Biochemist: The target is the DH domain of muscle M-line assembly protein unc-89 from Caenorhabditis elegans.

Target sequence: KRDQVYHELLRSEEEFVSSLRTCVDDYIKVLDDPEVPEAVKKNREELTLNIPELYNFHANVMLKGLNYYSDDPGKVGQTFVRLEKDFESHVEFYKQYADTLKLLEEPEIKRFFEGLSAKNDAGASSFVDHVKEIADRMVQYQNYFKEFVKYSARAHGSSKSIQKALELVTTIPQRVHDL

Starting minibinder: SLEEAERFDERTFTEDLALLEAQARTIREMIAILREASGGHPSEEIREEIADLERRLRRKPSDIAELKTVMAPMRRRYAAAR

This is the structural model for those sequences.
């Protein structure tokens, strides 16, 4: 059961990395086009958030870490705890998240991103969908770690590093003090 | 500026409070999970983990109260300085 949960976590991380890559390629990189509307150009940094940095972290650090320990699911807690400093990029994301969602509702900006979404495949995620998915990723990690605590306890094994990792992913969204 | 200092202190307080509350919630959840998974027959190690979590949880109300008592004087200082 713990091995199954680890496999699901690893698969979900692969999917998340793919989603981040799509967000960067289809939405973030487009913001550098000199022909984008002035409302978008003026707000380029706020609309970008730190999504390219998050993509780099998940693709080159998190996913590689999970793959490296795929034969030892018991290391999953230690893996996350070791990356605590790298998770600061998610804290930075959360600090700006609400302001960026509000900005995305302004008519000119909303129309621009809806236009980009219309050019994508049917069923593809919108930019707003991608931003909300990033925010939800910490909650998804929390759910995986609750399962890890349960299955480690059923095996009568220590869950100390798993507990620390659960606290880490739980507290990251709480470090947003302003809306 | 004074306004910037006040915003920084309020943000720090809000973050510290949210962290304490999140820790308490997480500890309660972990205790519940460990008890349920153990089915009334926890190993010595699991029993010790629960006891440690319960000790941490018992301290959280006083930690929160202490944080609140520090904030009231700070807010009065900013109000007086305006």
């Amino acid at each position: 059961k713990r091995d199954q949960v680890y496999h699901e976590l690893l698969r979900s991380e692969e999917e998340f990395v793919s989603s981040l890559r799509t967000c960067v390629d289809d939405y973030i990189k487009v913001l550098d086009d000199p022909e984008v509307p002035e409302a978008v150009k003026k707000n380029r940094e706020e609309l970008t958030l730190n999504i390219p940095e998050l993509y780099n972290f998940h693709a080159n650090v998190m996913l590689k870490g999970l793959n490296y320990y795929s034969d030892d699911p018991g290391k999953v807690g230690q893996t996350f705890v070791r990356l605590e400093k790298d998770f600061e990029s998610h804290v930075e994301f959360y600090k700006q998240y609400a302001d960026t969602l509000k900005l995305l509702e302004e008519p000119e900006i909303k129309r621009f991103f809806e236009g980009l979404s219309a050019k994508n495949d049917a069923g593809a995620s919108s930019f707003v969908d991608h931003v909300k998915e990033i925010a939800d990723r910490m909650v998804q990690y929390q759910n995986y770690f609750k399962e890890f605590v349960k299955y480690s306890a059923r095996a009568h094994g220590s869950s100390k590093s798993i507990q620390k990792a659960l606290e880490l992913v739980t507290t990251i969204p709480q470090r947003v003090h302003d809306l | 500026s004074l306004e910037e200092a006040e915003r920084f202190d309020e943000r720090t307080f809000t973050e510290d409070l949210a962290l304490l509350e999140a820790q308490a919630r997480t500890i309660r959840e972990m205790i519940a999970i460990l008890r349920e998974a153990s089915g009334g027959h926890p190993s010595e190690e699991i029993r010790e983990e629960i006891a440690d979590l319960e000790r941490r949880l018992r301290r959280k109300p006083s930690d929160i109260a202490e944080l609140k008592t520090v904030m009231a004087p700070m807010r009065r200082r900013y109000a007086a300085a305006r």

Structural biologist: Every structure and binding outcome here is computed, not measured.

Biochemist: Would you keep T14N, in the binder's first helix, or drop it?

Structural biologist: Either way; predicted binding hardly shifts, so the start remains our baseline. Thr14 rests against target His177, whereas Asn14 only grazes target Asp178. That threonine contact seems dispensable.

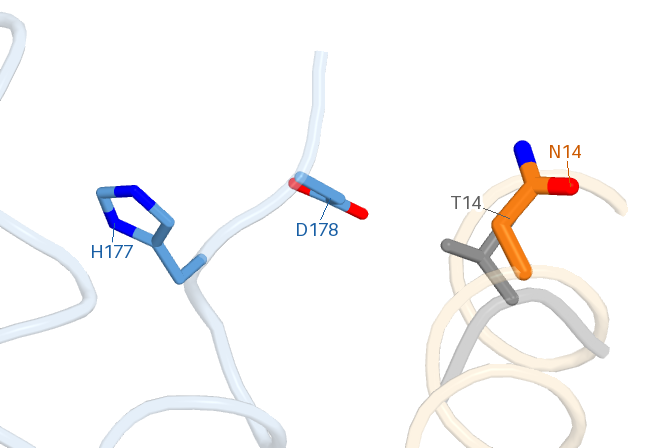
T14N near target His177 and Asp178, with the old side chain gray, the new one orange and target residues blue. Throughout, dashed lines are the polar contacts of just the one model drawn; the text counts only contacts that most of the models share.

Biochemist: Does I46S, in the second helix, reduce affinity?

Structural biologist: No, predicted affinity rises, and this becomes the baseline. Ile46 packs against target Ala153, which the small, polar Ser46 hardly reaches. Less bulk may let the helix settle more comfortably, though the contacts alone don't explain the gain.

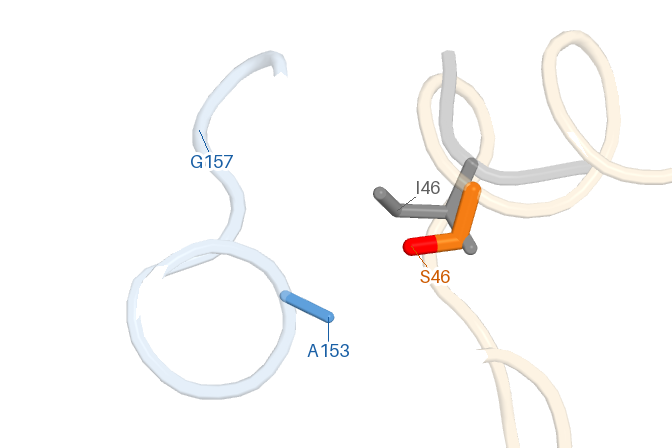
I46S with target Ala153 and Gly157.

Biochemist: Tell me whether F8H/P73H raises binding.

Structural biologist: It doesn't; modelled binding is flat, and the baseline stays. Binder positions 8 and 73, one in each helix, have no lasting target contact before or after.

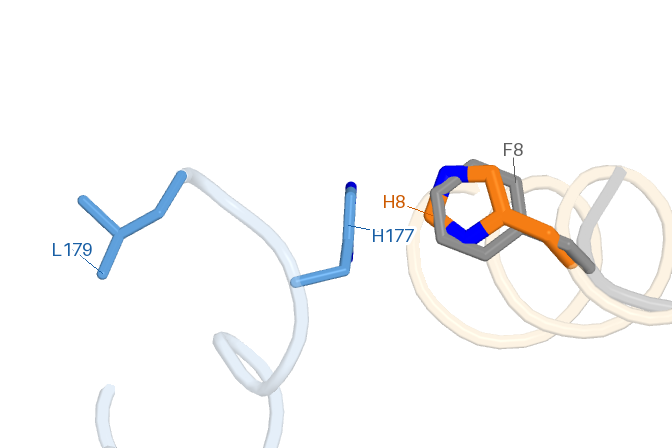
F8H with target His177 and Leu179.

Biochemist: How would you summarise the effect of E15Q/A37Q, both in the first helix?

Structural biologist: Greatly reduced predicted binding, so neither stays. Gln15 still hydrogen-bonds to target His177, but lacks Glu15's bond to that residue's backbone and its packing against target Val176. Gln37, like Ala37, only brushes the target. The pose shifts and binder Ile33 leaves target Val149; either edit could be responsible.

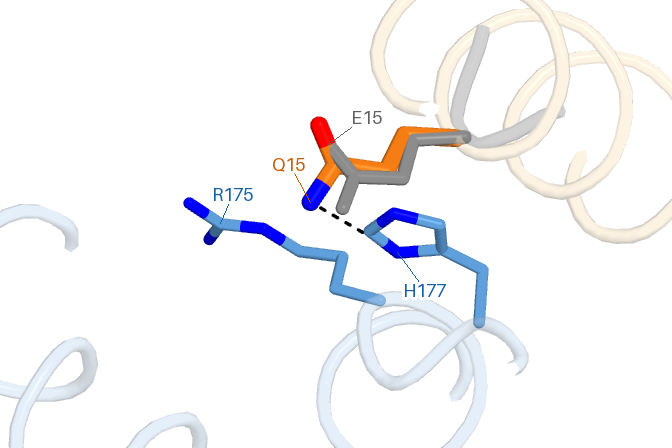
E15Q with target Arg175 and His177, the old binder laid onto the new pose.

Biochemist: Does F8N/R11M undermine what the baseline does well?

Structural biologist: Yes, predicted binding weakens, so both go. Early in the first helix, position 8 still has no steady partner, while Met11 skims target His177, as Arg11 does, and also Leu179. Losing a positive charge might matter, but such faint contacts offer little explanation.

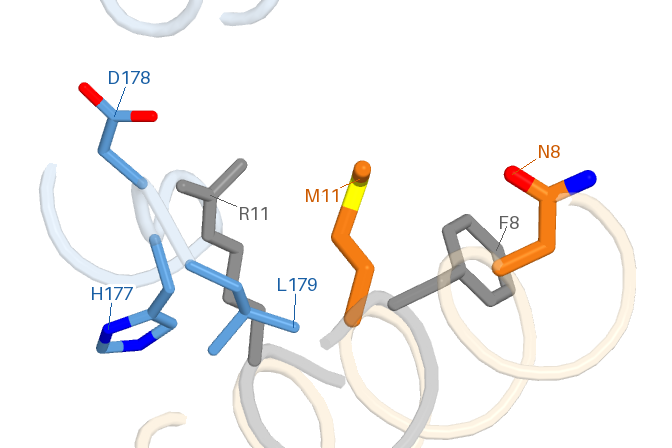
F8N/R11M with target His177, Asp178 and Leu179.

Biochemist: Would you keep or drop F8H/E15S?

Structural biologist: Keep it as the baseline; predicted binding improves. Ser15 trades Glu15's hydrogen bonds with target His177 for bonds to the backbone of target Gln174 and Val176, and binder Ala18 settles against that glutamine. A short hydroxyl side chain may allow a closer approach. His8 has no stable contact, though this step doesn't separate the edits.

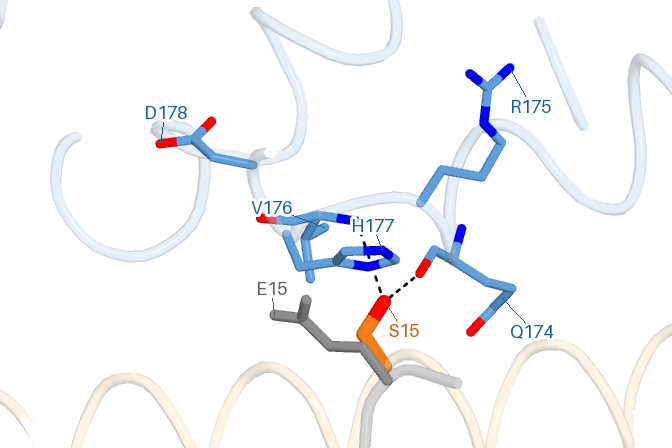
E15S with target Gln174 through Asp178.

Biochemist: Does E45H/D63H, in the second helix, reduce affinity?

Structural biologist: Yes, computed affinity falls, so the baseline stands. Glu45 lies against Ser158 in a target loop, while His45 merely grazes that loop's His156 and Gly157. Binder position 63 stays off the interface. Looser packing or the removal of negative charges could contribute.

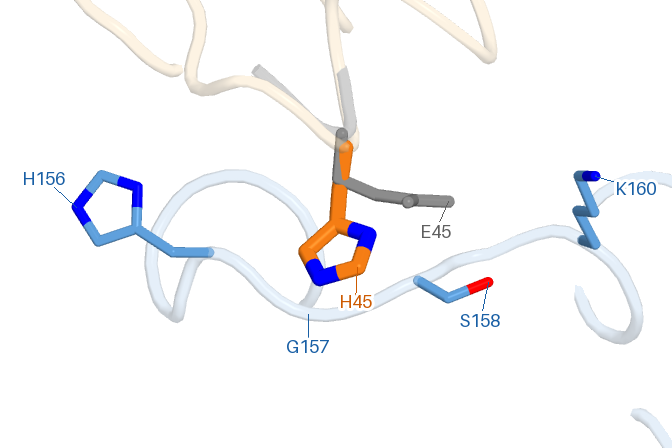
E45H with target His156, Gly157, Ser158 and Lys160.

Biochemist: Does E45H alone raise binding?

Structural biologist: It doesn't; it slightly lowers predicted binding and isn't kept. His45 retains the packing against target Ser158 and hydrogen-bonds to its backbone. However, binder Glu49 loses its own bond to that serine and its contact with target Lys160, which may outweigh the gain.

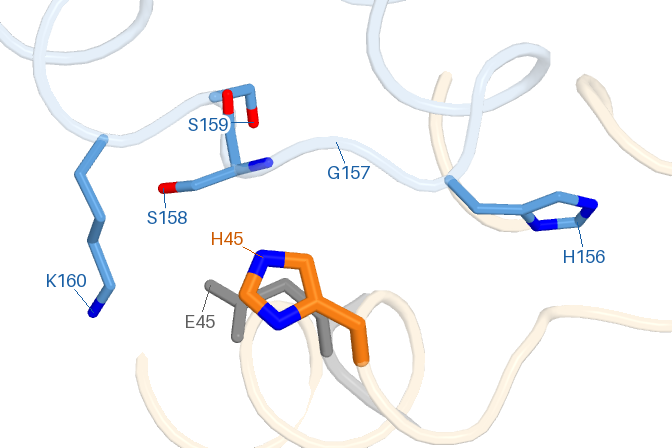
E45H with target His156 through Lys160.

Biochemist: What is the consequence of E45H/P73H?

Structural biologist: Reduced binding in the prediction, so the baseline holds. His45 again bonds to the backbone of target Ser158, and binder Glu49 again parts from target Lys160, possibly the same trade-off. Binder position 73 remains without a target partner.

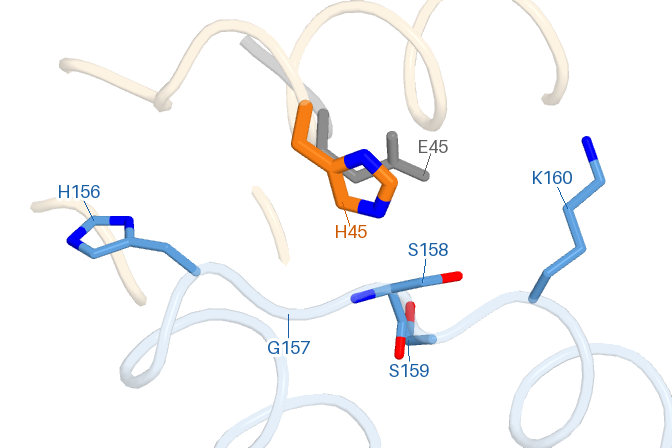
E45H beside target Gly157, Ser158, Ser159 and Lys160.

Biochemist: Does L19S/E29Y, in the first helix, undermine the baseline?

Structural biologist: Yes, predicted binding drops sharply, and both are discarded. Leu19 covers target Thr171, whereas Ser19 meets target Gln174. Tyr29 lies against target Lys146 and Val149 and bonds to the lysine's backbone, but gives up Glu29's salt bridge to it. Binder Ile33 and Leu34 also lose packing there. Both lost charge pairing and lost hydrophobic contact are plausible causes.

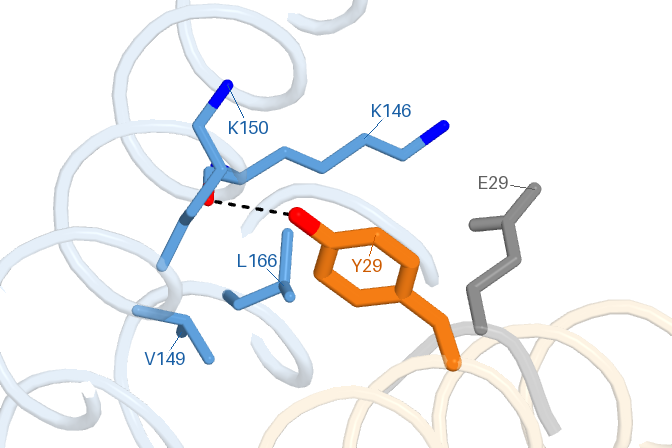
E29Y with target Lys146, Val149, Lys150 and Leu166.

Biochemist: Is I27F/E45H one to keep or drop?

Structural biologist: Keep it; predicted binding improves slightly, making it the baseline. In the first helix, Ile27 has no steady contact, but the larger Phe27 reaches target Glu167, which binder Met30 releases. His45 touches target Gly157 as well as Ser158. Since E45H alone is slightly unfavorable, the phenylalanine probably supplies the benefit, perhaps by covering the glutamate's nonpolar stem.

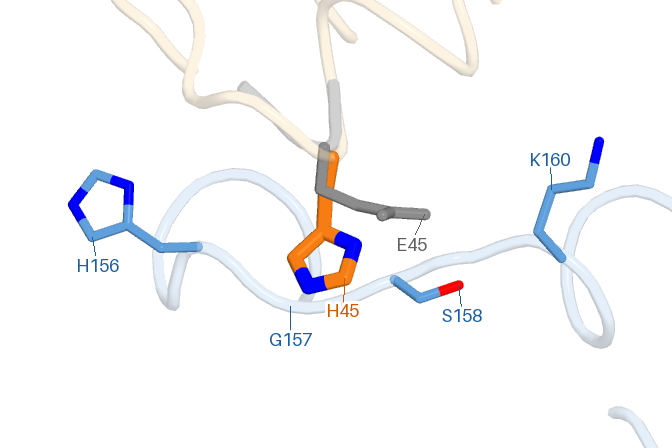
E45H near target His156, Gly157, Ser158 and Lys160.

Biochemist: Does D16L/A22H, in the first helix, cost affinity?

Structural biologist: Yes, affinity is expected to decrease, so neither is retained. Leu16 loses Asp16's faint touch on target His177. His22 adds a hydrogen bond to target Gln174, where Ala22 only packs, but binder Ser15 loses its bonds to the target backbone. The bulkier ring may hold that segment away, though D16L could also contribute.

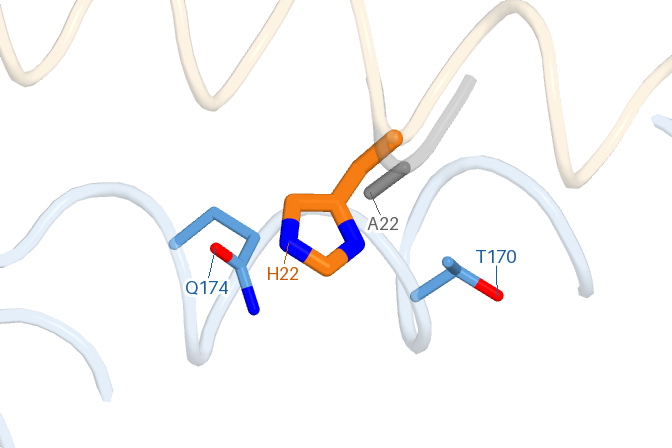
A22H with target Thr170 and Gln174.

Biochemist: Say whether S15E/F27L raises binding.

Structural biologist: It doesn't; modelled binding falls steeply, and the baseline stays. Glu15 leans on target Val176 and His177 without Ser15's backbone bonds, and Leu27 loses Phe27's contact with target Glu167. The step removes contacts gained in earlier improvements, and their shares of the loss can't be separated.

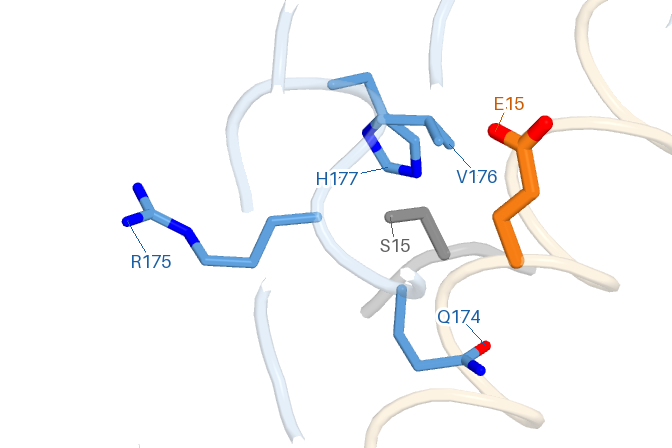
S15E with target Gln174 through His177.

Biochemist: Summarise what T12H does to binding.

Structural biologist: Essentially unaltered binding is predicted, so it isn't adopted. Thr12, in the first helix, just brushes target His177, and His12 finds no steady partner. The position looks peripheral.

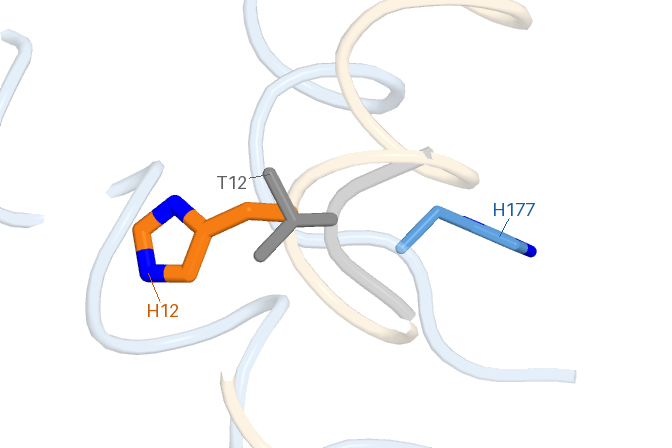
T12H with target His177.

Biochemist: Does A18Q/H45T undermine the baseline?

Structural biologist: No, it keeps pace in the predictions without replacing it. Gln18 touches target Gln174 more lightly than Ala18 does, and Thr45 keeps His45's contact with target Ser158 but not Gly157. New hydrogen bonds elsewhere, including one between binder Ala37's backbone and target Arg154, may compensate.

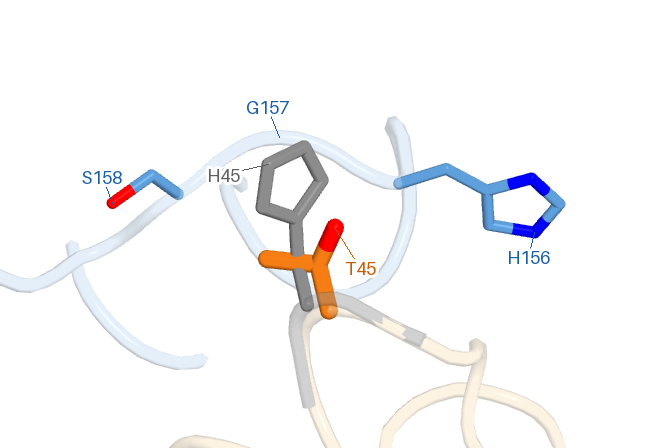
H45T with target His156, Gly157 and Ser158.

Biochemist: Would you keep E49L, in the second helix, or drop it?

Structural biologist: Drop it; predicted binding suffers. Glu49 hydrogen-bonds to target Ser158, Ser159 and Gln163 and lies against Lys160. Leucine's side chain cannot form such bonds and only packs against target Ser159. This lone edit suggests that the polar site needs a hydrogen-bond acceptor.

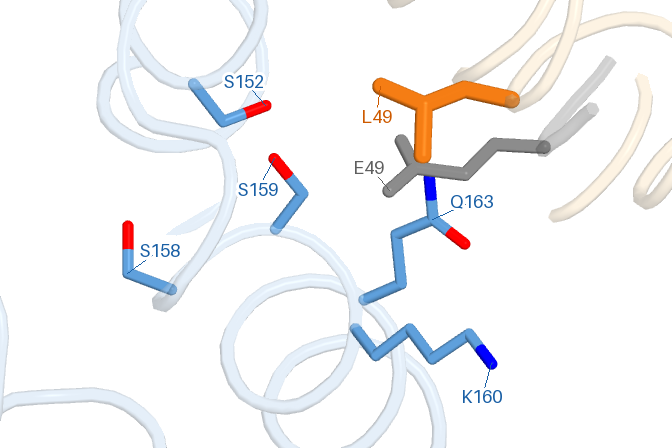
E49L with target Ser158, Ser159, Lys160 and Gln163.

Biochemist: Does F27L/E66D reduce affinity?

Structural biologist: Yes, modelled affinity declines, and neither is kept. Leu27 again fails to replace Phe27 against target Glu167, while position 66, in the second helix, has no steady target contact either way. Losing the ring is the likelier cause, though it isn't isolated.

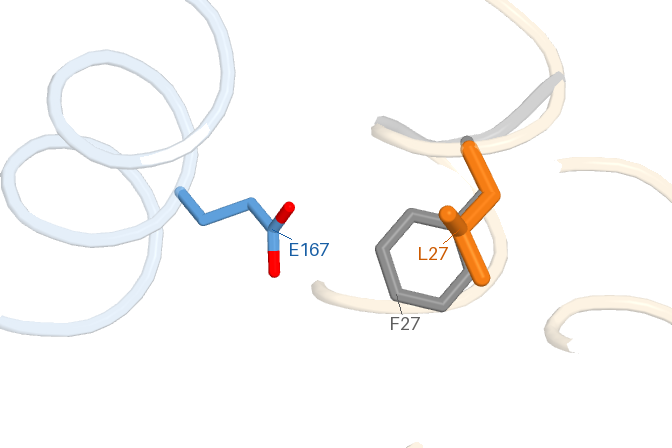
F27L with target Glu167.

Biochemist: Does L19N/M30I, in the first helix, raise binding?

Structural biologist: It doesn't; predicted binding is level, so the baseline remains. Ile30 preserves Met30's packing against target Gln163 and Leu166. Asn19 exchanges Leu19's contacts with target Thr171 and Arg175 for Gln174, suggesting that leucine isn't essential there.

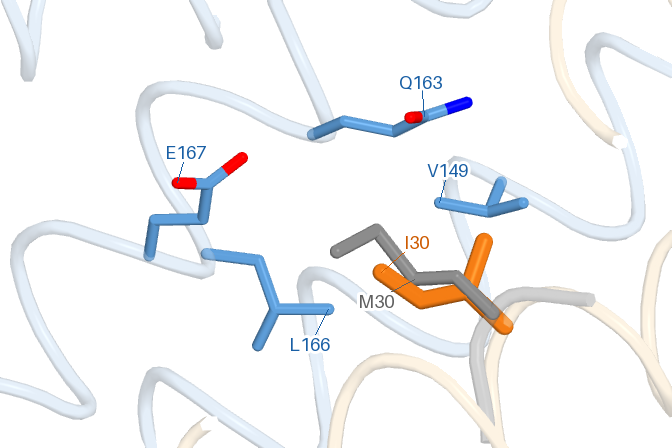
M30I with target Val149, Gln163, Leu166 and Glu167.

Biochemist: Which design is best overall?

Structural biologist: The one carrying F8H/E15S/I27F/E45H/I46S. It is predicted to bind far better than the start, with a confidently modelled interface.

Its sequence: SLEEAERHDERTFTSDLALLEAQARTFREMIAILREASGGHPSEHSREEIADLERRLRRKPSDIAELKTVMAPMRRRYAAAR

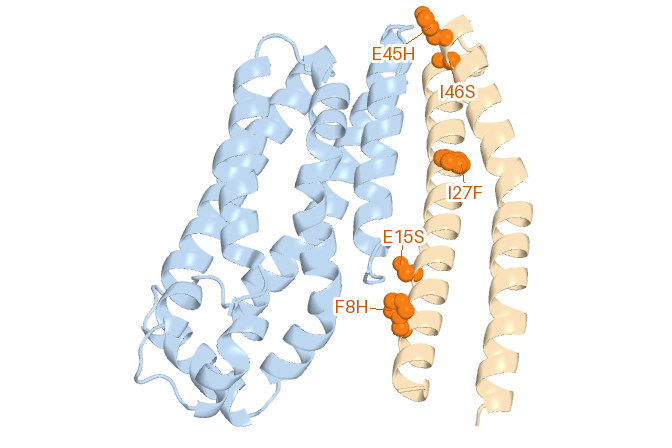
The whole final complex, with the target pale blue, the binder pale orange and side chains that differ from the start as orange spheres.

Biochemist: What does this target want from a binder?

Structural biologist: Along the binder's first helix, the predictions favor a small hydrogen-bonding Ser15 against the backbone of target Gln174 and Val176, and an aromatic Phe27 against target Glu167. Binder Met30, Ile33 and Leu34 supply hydrophobic packing around target Leu166 and Val149, with isoleucine apparently tolerated at 30. On the second helix, they favor serine over isoleucine at 46, and Glu49 bonding to target Ser158, Ser159 and Gln163.

The best model also pairs binder Glu29, Asp52 and Arg56 with the opposite charges of target Lys146, Lys160 and Glu167, respectively, though no step isolates those bridges.

The predictions argue against swapping binder Glu49 for a nonpolar residue. Less certainly, since the evidence comes from paired edits, they disfavor longer side chains at binder position 15, bulk at 22, leucine at 27 and tyrosine at 29. They give little reason to add a hydrogen bond that costs a neighbor its own.